Side-chain substitutions in a minibinder against a Sphingobacteriaceae DUF4783 protein

The site on this DUF4783 domain-containing protein from Sphingobacteriaceae posed a problem of mixed chemistry. Built mostly of strands, it set aliphatic and aromatic side chains among serines and charges of both signs, so a binder had to cover nonpolar surface while accommodating polar groups. The starting binder was a 75-residue helical miniprotein. All structures were computed, and every effect on binding is a prediction rather than a measurement.

Target sequence: MCRLKNRIKFPLWHTFRTMCTDMRAKFFLLVVFLLMGVSNSGAQQTDLIDSLARYFRAADAAKIADEFSSKLQLNILDEESVYSNAQAEQIMRDFLSKNKPVSVKIISRLSSNPSYKLAVLSMVTGKDKFRISISLSSSGTRFLIKEMRIEYDKQ

Starting binder sequence: MKEELREVLRELEEILSGGLSAEEMMMRHMKVAPRIGSLIARAREEGLEEEEEVMRLFRRIRTAMIKIMMEVPHQ

Folding the sequences together gives this model.
């Protein structure tokens, strides 16, 4: 005795249950992976300024230099000049080897403007405290460092 | 363009010299920041980025902005 098709339409999910038995474990695993992915994605995006603070903290001159423009103004302890990216990397490597970071903090930033970013970092080493001022300008789809200044942070 | 840059620079220098509270400096500096971005974009579009006086004015503007940012977190 067949029931009317209208009631069978509502339990369409019933007829698919037997076909989906093999897929329960797969759906459970997919849901678990999706929850893990969603939880992590928002926490991992960082502003370029946050990345720069990490690179300074690690004393990673190469990663810092990856963010340099082809030429940039660099002022380290009142010695100012325009350097190529490669020259500035060597100068940063030398500076960080002589002044190994213990901590790096972002004191202030302006990073919401589409054309430029500004940042002030504080870097504490074993002997000295430094203030690092970074100016970035947009270039194509990313920001590059156009000027950096490192000063003693003692008064 | 150059007159606008001088006007922005003058405004920033007034913020630095004015004896303002950190809150007042923050508020006025936030009003100036979008104008700086607009001027950078216009200088790029007009091919003026490497004109000597424009470069000098932008450098002075960046220096003044950094000084303001240090005063504000200094409180």
């Amino acid at each position: 005795m067949c029931r009317l098709k209208n009631r069978i339409k509502f339990p369409l999910w019933h007829t698919f249950r037997t076909m989906c038995t093999d897929m329960r474990a797969k759906f459970f695993l997919l849901v678990v992976f999706l929850l893990m992915g969603v939880s992590n994605s928002g926490a991992q995006q960082t502003d370029l300024i946050d990345s720069l603070a990490r690179y300074f903290r690690a004393a990673d001159a190469a990663k810092i230099a990856d963010e340099f423009s082809s030429k940039l103004q660099l002022n380290i302890l009142d010695e100012e000049s325009v350097y190529s990216n490669a020259q500035a990397e060597q100068i940063m490597r030398d500076f960080l080897s002589k002044n190994k970071p213990v901590s790096v903090k972002i004191i202030s930033r302006l990073s919401s403007n589409p054309s430029y970013k500004l940042a002030v970092l504080s870097m504490v080493t074993g002997k000295d405290k430094f203030r690092i001022s970074i100016s970035l300008s947009s270039s194509g789809t990313r920001f590059l460092i156009k000027e950096m200044r490192i000063e003693y942070d003692k008064q | 363009m150059k007159e606008e840059l001088r006007e922005v620079l003058r405004e920033l220098e007034e913020i630095l010299s004015g004896g303002l509270s950190a809150e007042e400096m923050m508020m006025r500096h936030m009003k100036v920041a979008p104008r700086i971005g607009s001027l950078i974009a216009r200088a790029r579009e007009e091919g003026l980025e490497e004109e000597e006086e424009v470069m000098r004015l932008f450098r002075r503007i960046r220096t003044a902005m950094i000084k303001i940012m240090m005063e504000v977190p200094h409180q």

Each round applied substitutions to the current lead, the best binder up to that point, and was judged against it.

1. Ala41Gln/Arg59Ser gave a large predicted gain and became the current lead. On helix 3, Arg59 had only grazed target Gln73 and Glu147, whereas Ser59 hydrogen-bonded to Glu147. Binder Arg62 gained packing against target Ser135 and Glu147, and binder Met65 against target Tyr116. Gln41, on helix 2, made no stable contact. The smaller serine may have let helix 3 settle closer, although neither substitution was tested alone.

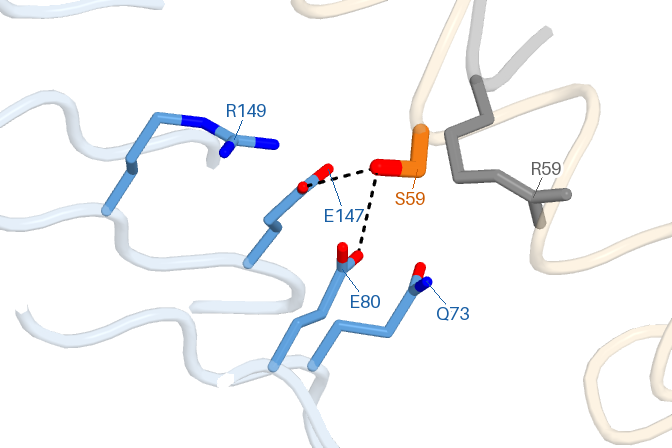
Arg59Ser is shown with the old side chain in gray, the new one in orange, and target Gln73, Glu80, Glu147 and Arg149 in blue. Throughout, dashed lines are the polar contacts of just the one model drawn; the text goes by what most predictions agree on, which may be fewer bonds.

2. Ile40Val/Met55Leu ranked far worse and was discarded. Ile40 on helix 2 had rested against target Tyr116, and Met55 on helix 3 against target Gln73 and Val82. Val40 merely brushed target Ser115 and Ser137, and Leu55 held no lasting contact, so either loss of packing could have been responsible.

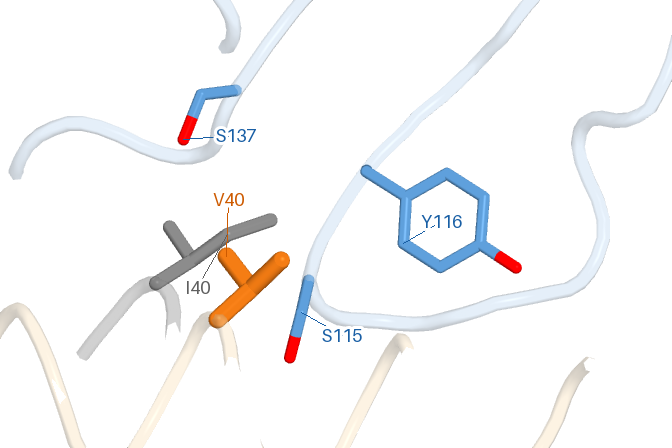
Ile40Val is shown with target Ser115, Tyr116 and Ser137.

3. Gly37Glu/Thr63Asp was strongly disfavored by the calculation. Both original residues had made only marginal contact. Glu37 on helix 2 hydrogen-bonded to target Asn113 and lay against it, Pro114 and Ser115, while Asp63 on helix 3 formed a salt bridge with target Arg149. These added contacts did not explain the result, though stripping water from the carboxylates may have been costly.

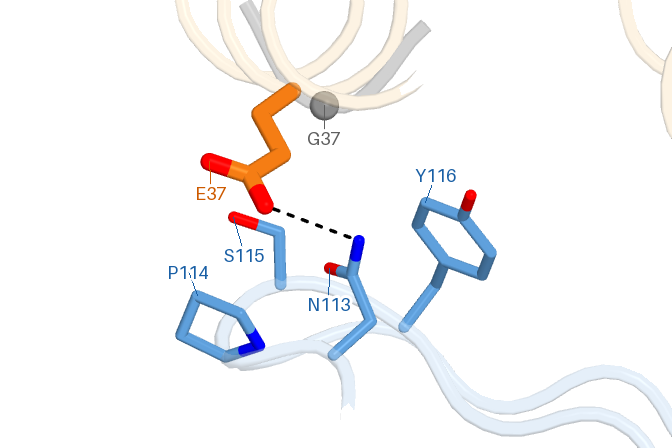
Gly37Glu is shown with target Asn113, Pro114, Ser115 and Tyr116.

4. Arg44His/Glu50Ile left the ranking essentially unchanged and was not retained. His44 on helix 2 lost the arginine's hydrogen bond to the backbone of target Ser138, and Ile50, in a loop, lost the glutamate's salt bridge to target Lys71. Neither interaction appeared essential.

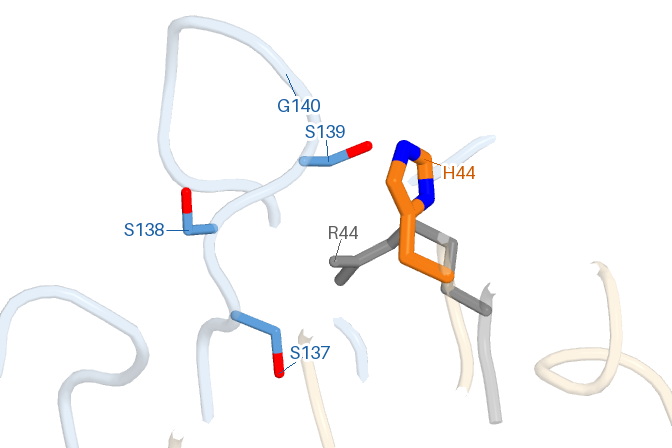
Arg44His is shown with target Ser137, Ser138, Ser139 and Gly140.

5. Glu49Lys/Ile66Gln produced a large predicted loss. Ile66 on helix 3 had packed against target Leu118, and loop residue Glu49 had lain near target Lys146. The variant could not be placed reliably, leaving its contacts unknown. A polar amide beside a leucine and repulsion between lysines were both plausible penalties.

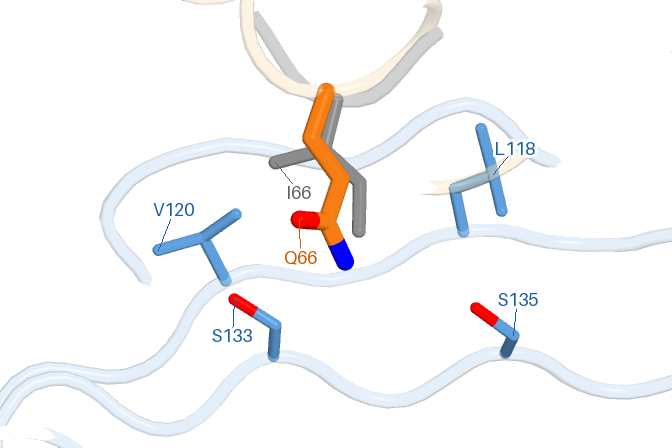
Ile66Gln is overlaid on the earlier design's pose, with target Leu118, Val120, Ser133 and Ser135.

6. Gly37Met/Glu50Gly ranked far worse, and no dependable binding orientation emerged. Gly37 had sat lightly against target Ser115 and Tyr116, and Glu50 had paired with target Lys71. Since losing that pair was tolerated in round 4, bulk at binder position 37 was a likely cause, although glycine might also have loosened the binder's loop.

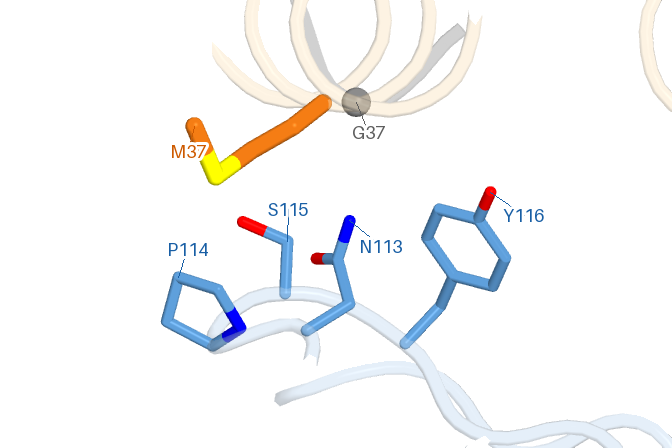
Gly37Met is shown with target Asn113, Pro114, Ser115 and Tyr116.

7. With Ser59Leu/Ile66Ser, the modelled interface deteriorated. Leu59 exchanged the hydrogen bond to target Glu147 for packing against target Gln73. Ser66 gave up packing against target Leu118 for hydrogen bonds to target Ser133 and Glu147. The binder shifted, and its Arg62 lost the salt bridge to target Glu147 while reaching target Ser137 and Lys146. The new contacts apparently did not repay those lost.

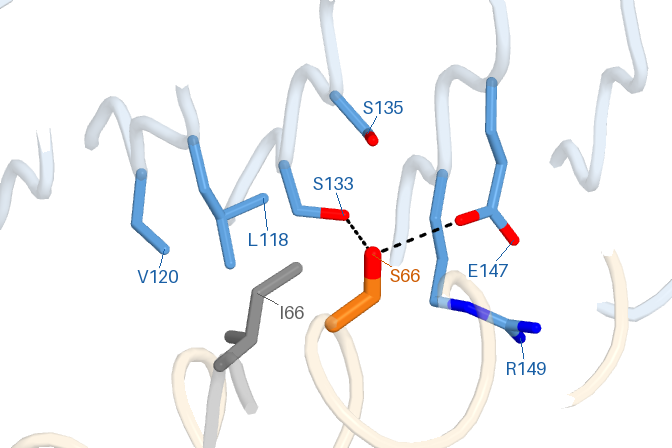
Ile66Ser is shown with target Leu118, Val120, Ser133, Ser135, Glu147 and Arg149.

8. Arg44Gln/His74Phe was favored by the calculation and carried forward. Gln44 kept the hydrogen bond to the backbone of target Ser138, using a neutral amide. Near the binder's C terminus, His74 had leaned on target Ile107 and Ser108, whereas Phe74 found no consistent partner. The contacts did not account for the gain.

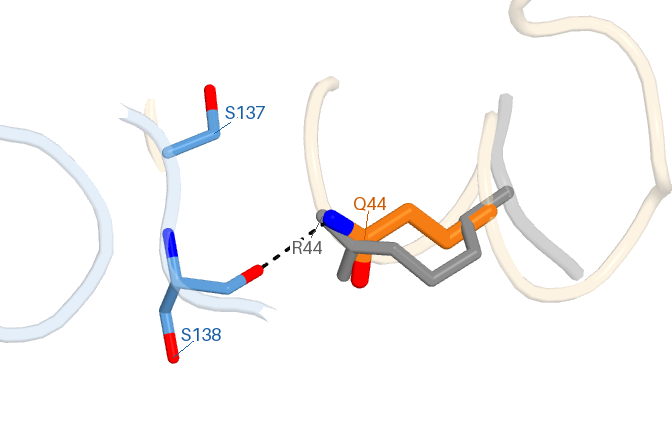
Arg44Gln is shown with target Ser137 and Ser138.

9. Ser59Asn/Thr63Asp brought a large predicted loss. Asn59 lacked the serine's hydrogen bond to target Glu147, and Asp63, like threonine, only skimmed target Arg149. Binder Met55 also came away from target Gln73 and Val82. Asp63 had now appeared in two disfavored pairs, but its effect could not be separated from those of its partners.

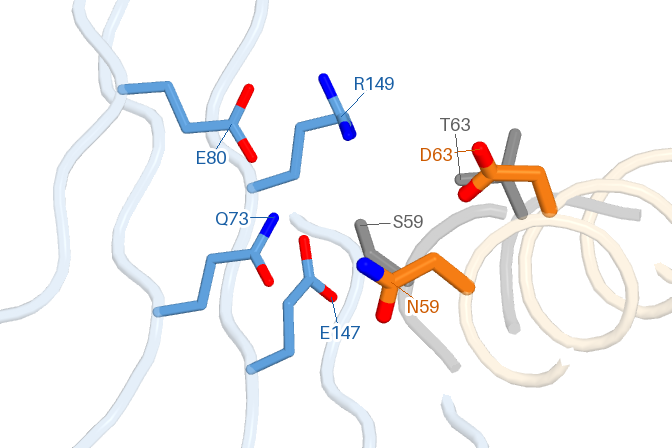
Ser59Asn/Thr63Asp is shown with target Gln73, Glu80, Glu147 and Arg149.

10. Ile40Ser/Met55Val ranked far below the current lead. Val55 preserved the packing against target Gln73 and Val82, but Ser40 lost that against target Tyr116. Binder Ser59 switched its hydrogen bond from target Glu147 to Glu80, and binder Gln44 from target Ser138 to Lys146. As in round 2, removing the isoleucine from the aromatic ring was a plausible cause.

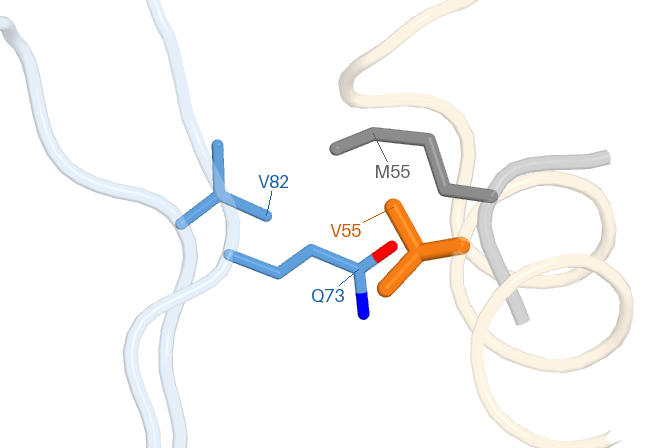
Met55Val is shown with target Gln73 and Val82.

11. Glu50Ile/Ile66Leu made no appreciable difference to the ranking, and the current lead stood. Ile50 again forfeited the salt bridge to target Lys71. Leu66 packed against target Leu118 and Ser133, where Ile66 in this lead had only light contact with target Val120, Ser133 and Ser135. Another aliphatic residue of the same size thus seemed acceptable.

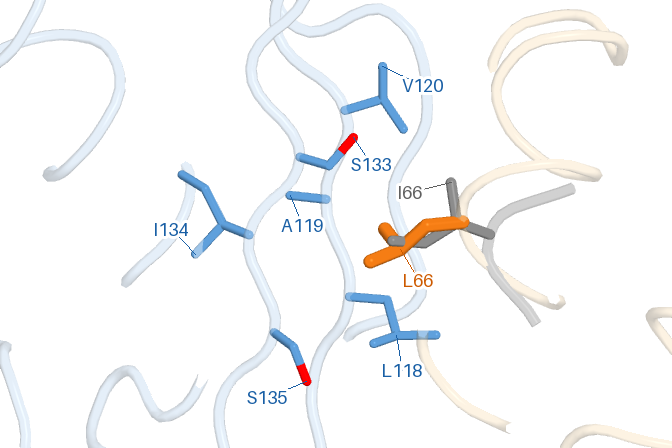
Ile66Leu is shown with target Leu118, Val120, Ser133 and Ser135.

12. The calculation strongly disfavored Ile40Leu/Ser59Glu. Ile40 had contacted target Tyr116 and Ser59 had bonded to target Glu147, but the variant had no trustworthy placement for comparison. Glu59 may have been repelled by that target glutamate, and leucine's different branching may have fitted poorly against the tyrosine.

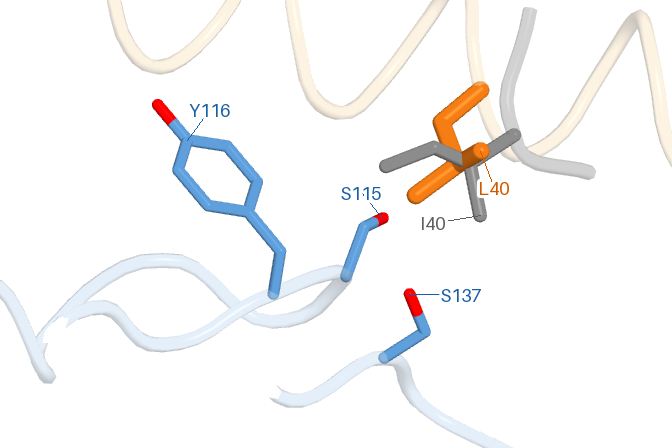
Ile40Leu is shown with target Ser115, Tyr116 and Ser137.

13. Leu48Lys/Met69Leu improved the modelled interface and became the current lead. Binder loop position 48 had no persistent target contact before or after. On helix 3, Leu69 retained the methionine's packing against target Ser108, Arg109 and Leu118, though not Leu110. Binder Ala33 gained packing against target Tyr116, and binder Ile66 against target Val120. The more compact leucine may have helped the helices seat, but a contribution from Lys48 was not excluded.

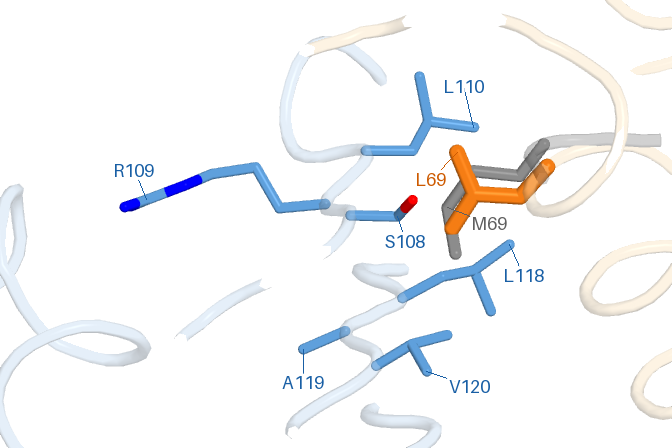
Met69Leu is shown with target Ser108, Arg109, Leu110, Leu118, Ala119 and Val120.

14. Arg62Tyr/Gln75Glu ranked about level with the current lead and was not adopted. On helix 3, Tyr62 lost the arginine's salt bridge to target Glu147 but lay against target Ser135 and Lys146, while binder Thr63 gained a hydrogen bond to that glutamate, perhaps in compensation. Terminal Glu75 just reached target Arg109, where glutamine had held no contact.

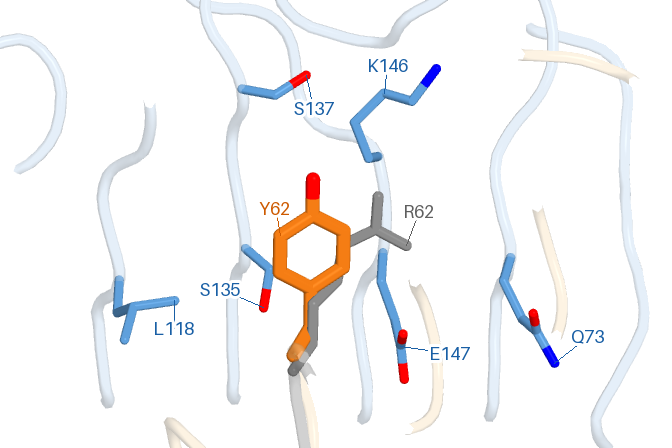
Arg62Tyr is shown with target residues including Ser135, Lys146 and Glu147.

15. Met70Glu/Val72Ser yielded a predicted gain, and both substitutions were kept. Met70 on helix 3 had packed against target Ile107 and Val120. Glu70 maintained the Val120 contact and added a salt bridge to target Arg131, while binder loop position 72 remained without a stable contact. Charge pairing at the edge of the nonpolar patch was the likeliest explanation, though it was not isolated.

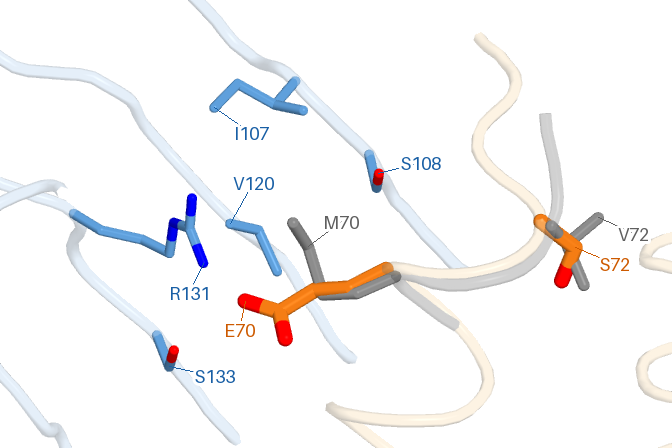
Met70Glu/Val72Ser is shown with target Ile107, Ser108, Val120, Arg131 and Ser133.

16. With Ile40Tyr/Ile66Leu, the modelled interface deteriorated sharply. Tyr40 still met target Tyr116 and extended to Ser137 and Lys146, while Leu66 kept target Leu118 and Ser133 but lost Val120. The tolerance of Leu66 in round 11 pointed toward the bulky Tyr40, although the lead had changed since then.

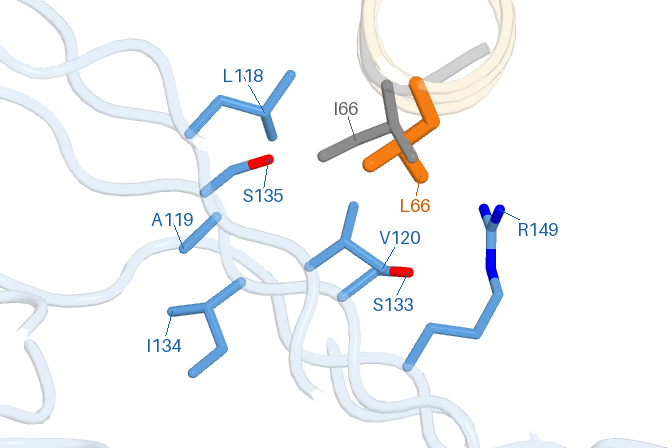
Ile66Leu is shown with target residues including Leu118, Val120, Ser133 and Arg149.

17. Ile40Thr/Glu50Arg ranked far worse. Thr40 lost the packing against target Tyr116, and Arg50 replaced the salt bridge to target Lys71 with a glancing contact between like charges. Either could have mattered, but threonine, though branched like isoleucine, was probably too small and polar to stand in for it.

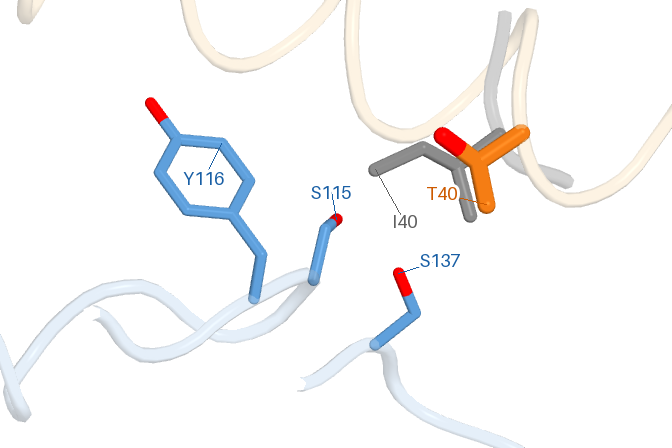
Ile40Thr is shown with target Ser115, Tyr116 and Ser137.

18. Leu69Met/Phe74Ser led to a large predicted loss. Met69 regained target Leu110, but the packing of binder Ala33 against target Tyr116 and binder Ile66 against target Val120 disappeared, as did a hydrogen bond from binder His29 to that tyrosine. This reversal of round 13 supported leucine at position 69. However, Ser74 also lost the phenylalanine's faint contact with target Ser108 and Arg109, and may have contributed.

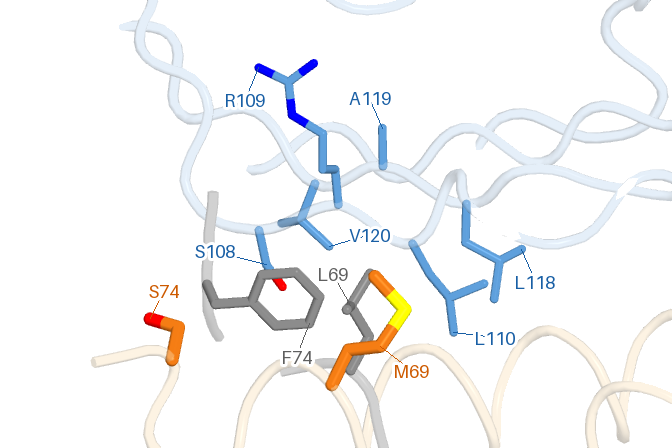
Leu69Met/Phe74Ser is shown with target Ser108, Arg109, Leu110, Leu118, Ala119 and Val120.

19. Met55Phe/Leu69Phe was heavily disfavored by the calculation. Phe55 kept target Val82 but traded Gln73 for Lys71, and Phe69 spread onto target Leu110, Ala119 and Val120. Meanwhile, binder Ser59 and Arg62 lost their polar links to target Glu147, and binder Met65 left target Leu118. The rings appeared to gain local contact by disturbing the rest of helix 3.

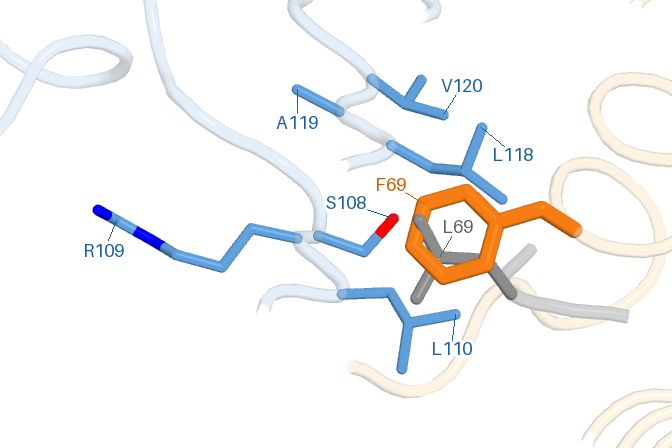
Leu69Phe is shown with target Ser108, Arg109, Leu110, Leu118, Ala119 and Val120.

The best design overall was the lead from round 15, carrying Ala41Gln/Arg44Gln/Leu48Lys/Arg59Ser/Met69Leu/Met70Glu/Val72Ser/His74Phe. It ranked far better than the starting binder, and its interface was predicted with confidence.

Final binder sequence: MKEELREVLRELEEILSGGLSAEEMMMRHMKVAPRIGSLIQRAQEEGKEEEEEVMRLFSRIRTAMIKILEESPFQ

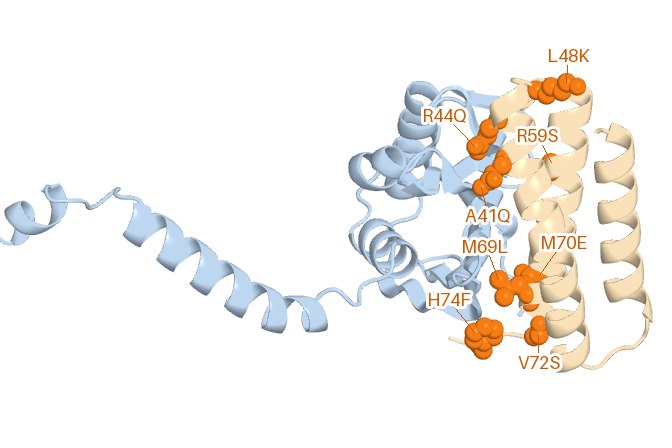
The final complex is shown with the target in pale blue, the binder in pale orange, and side chains that differ from the start as orange spheres.

For this target, the predictions favored a center of medium-sized nonpolar side chains. Binder Ala33, Ile36, Ile40 and Met65 gathered around target Tyr116, while binder Met65, Ile66 and Leu69 covered target Leu118. Binder Met55 added packing against target Gln73 and Val82. Every pair that replaced Ile40 ranked far worse, position 66 appeared to need an aliphatic residue, and leucine was the preferred choice at position 69.

Around that center, the favored designs matched the target's polar groups: binder Ser59 and Arg62 with target Glu147, binder Glu70 with target Arg131, and binder Gln44 with the backbone of target Ser138. Binder positions 44, 50 and 62 tolerated some change. Because substitutions came in pairs, individual preferences remained inferences, but the predictions argued against bulk at binder position 37, larger residues at 59, aspartate at 63, polar residues at 66, and aromatic rings at 40 or at 55 and 69 together, even where these added contacts.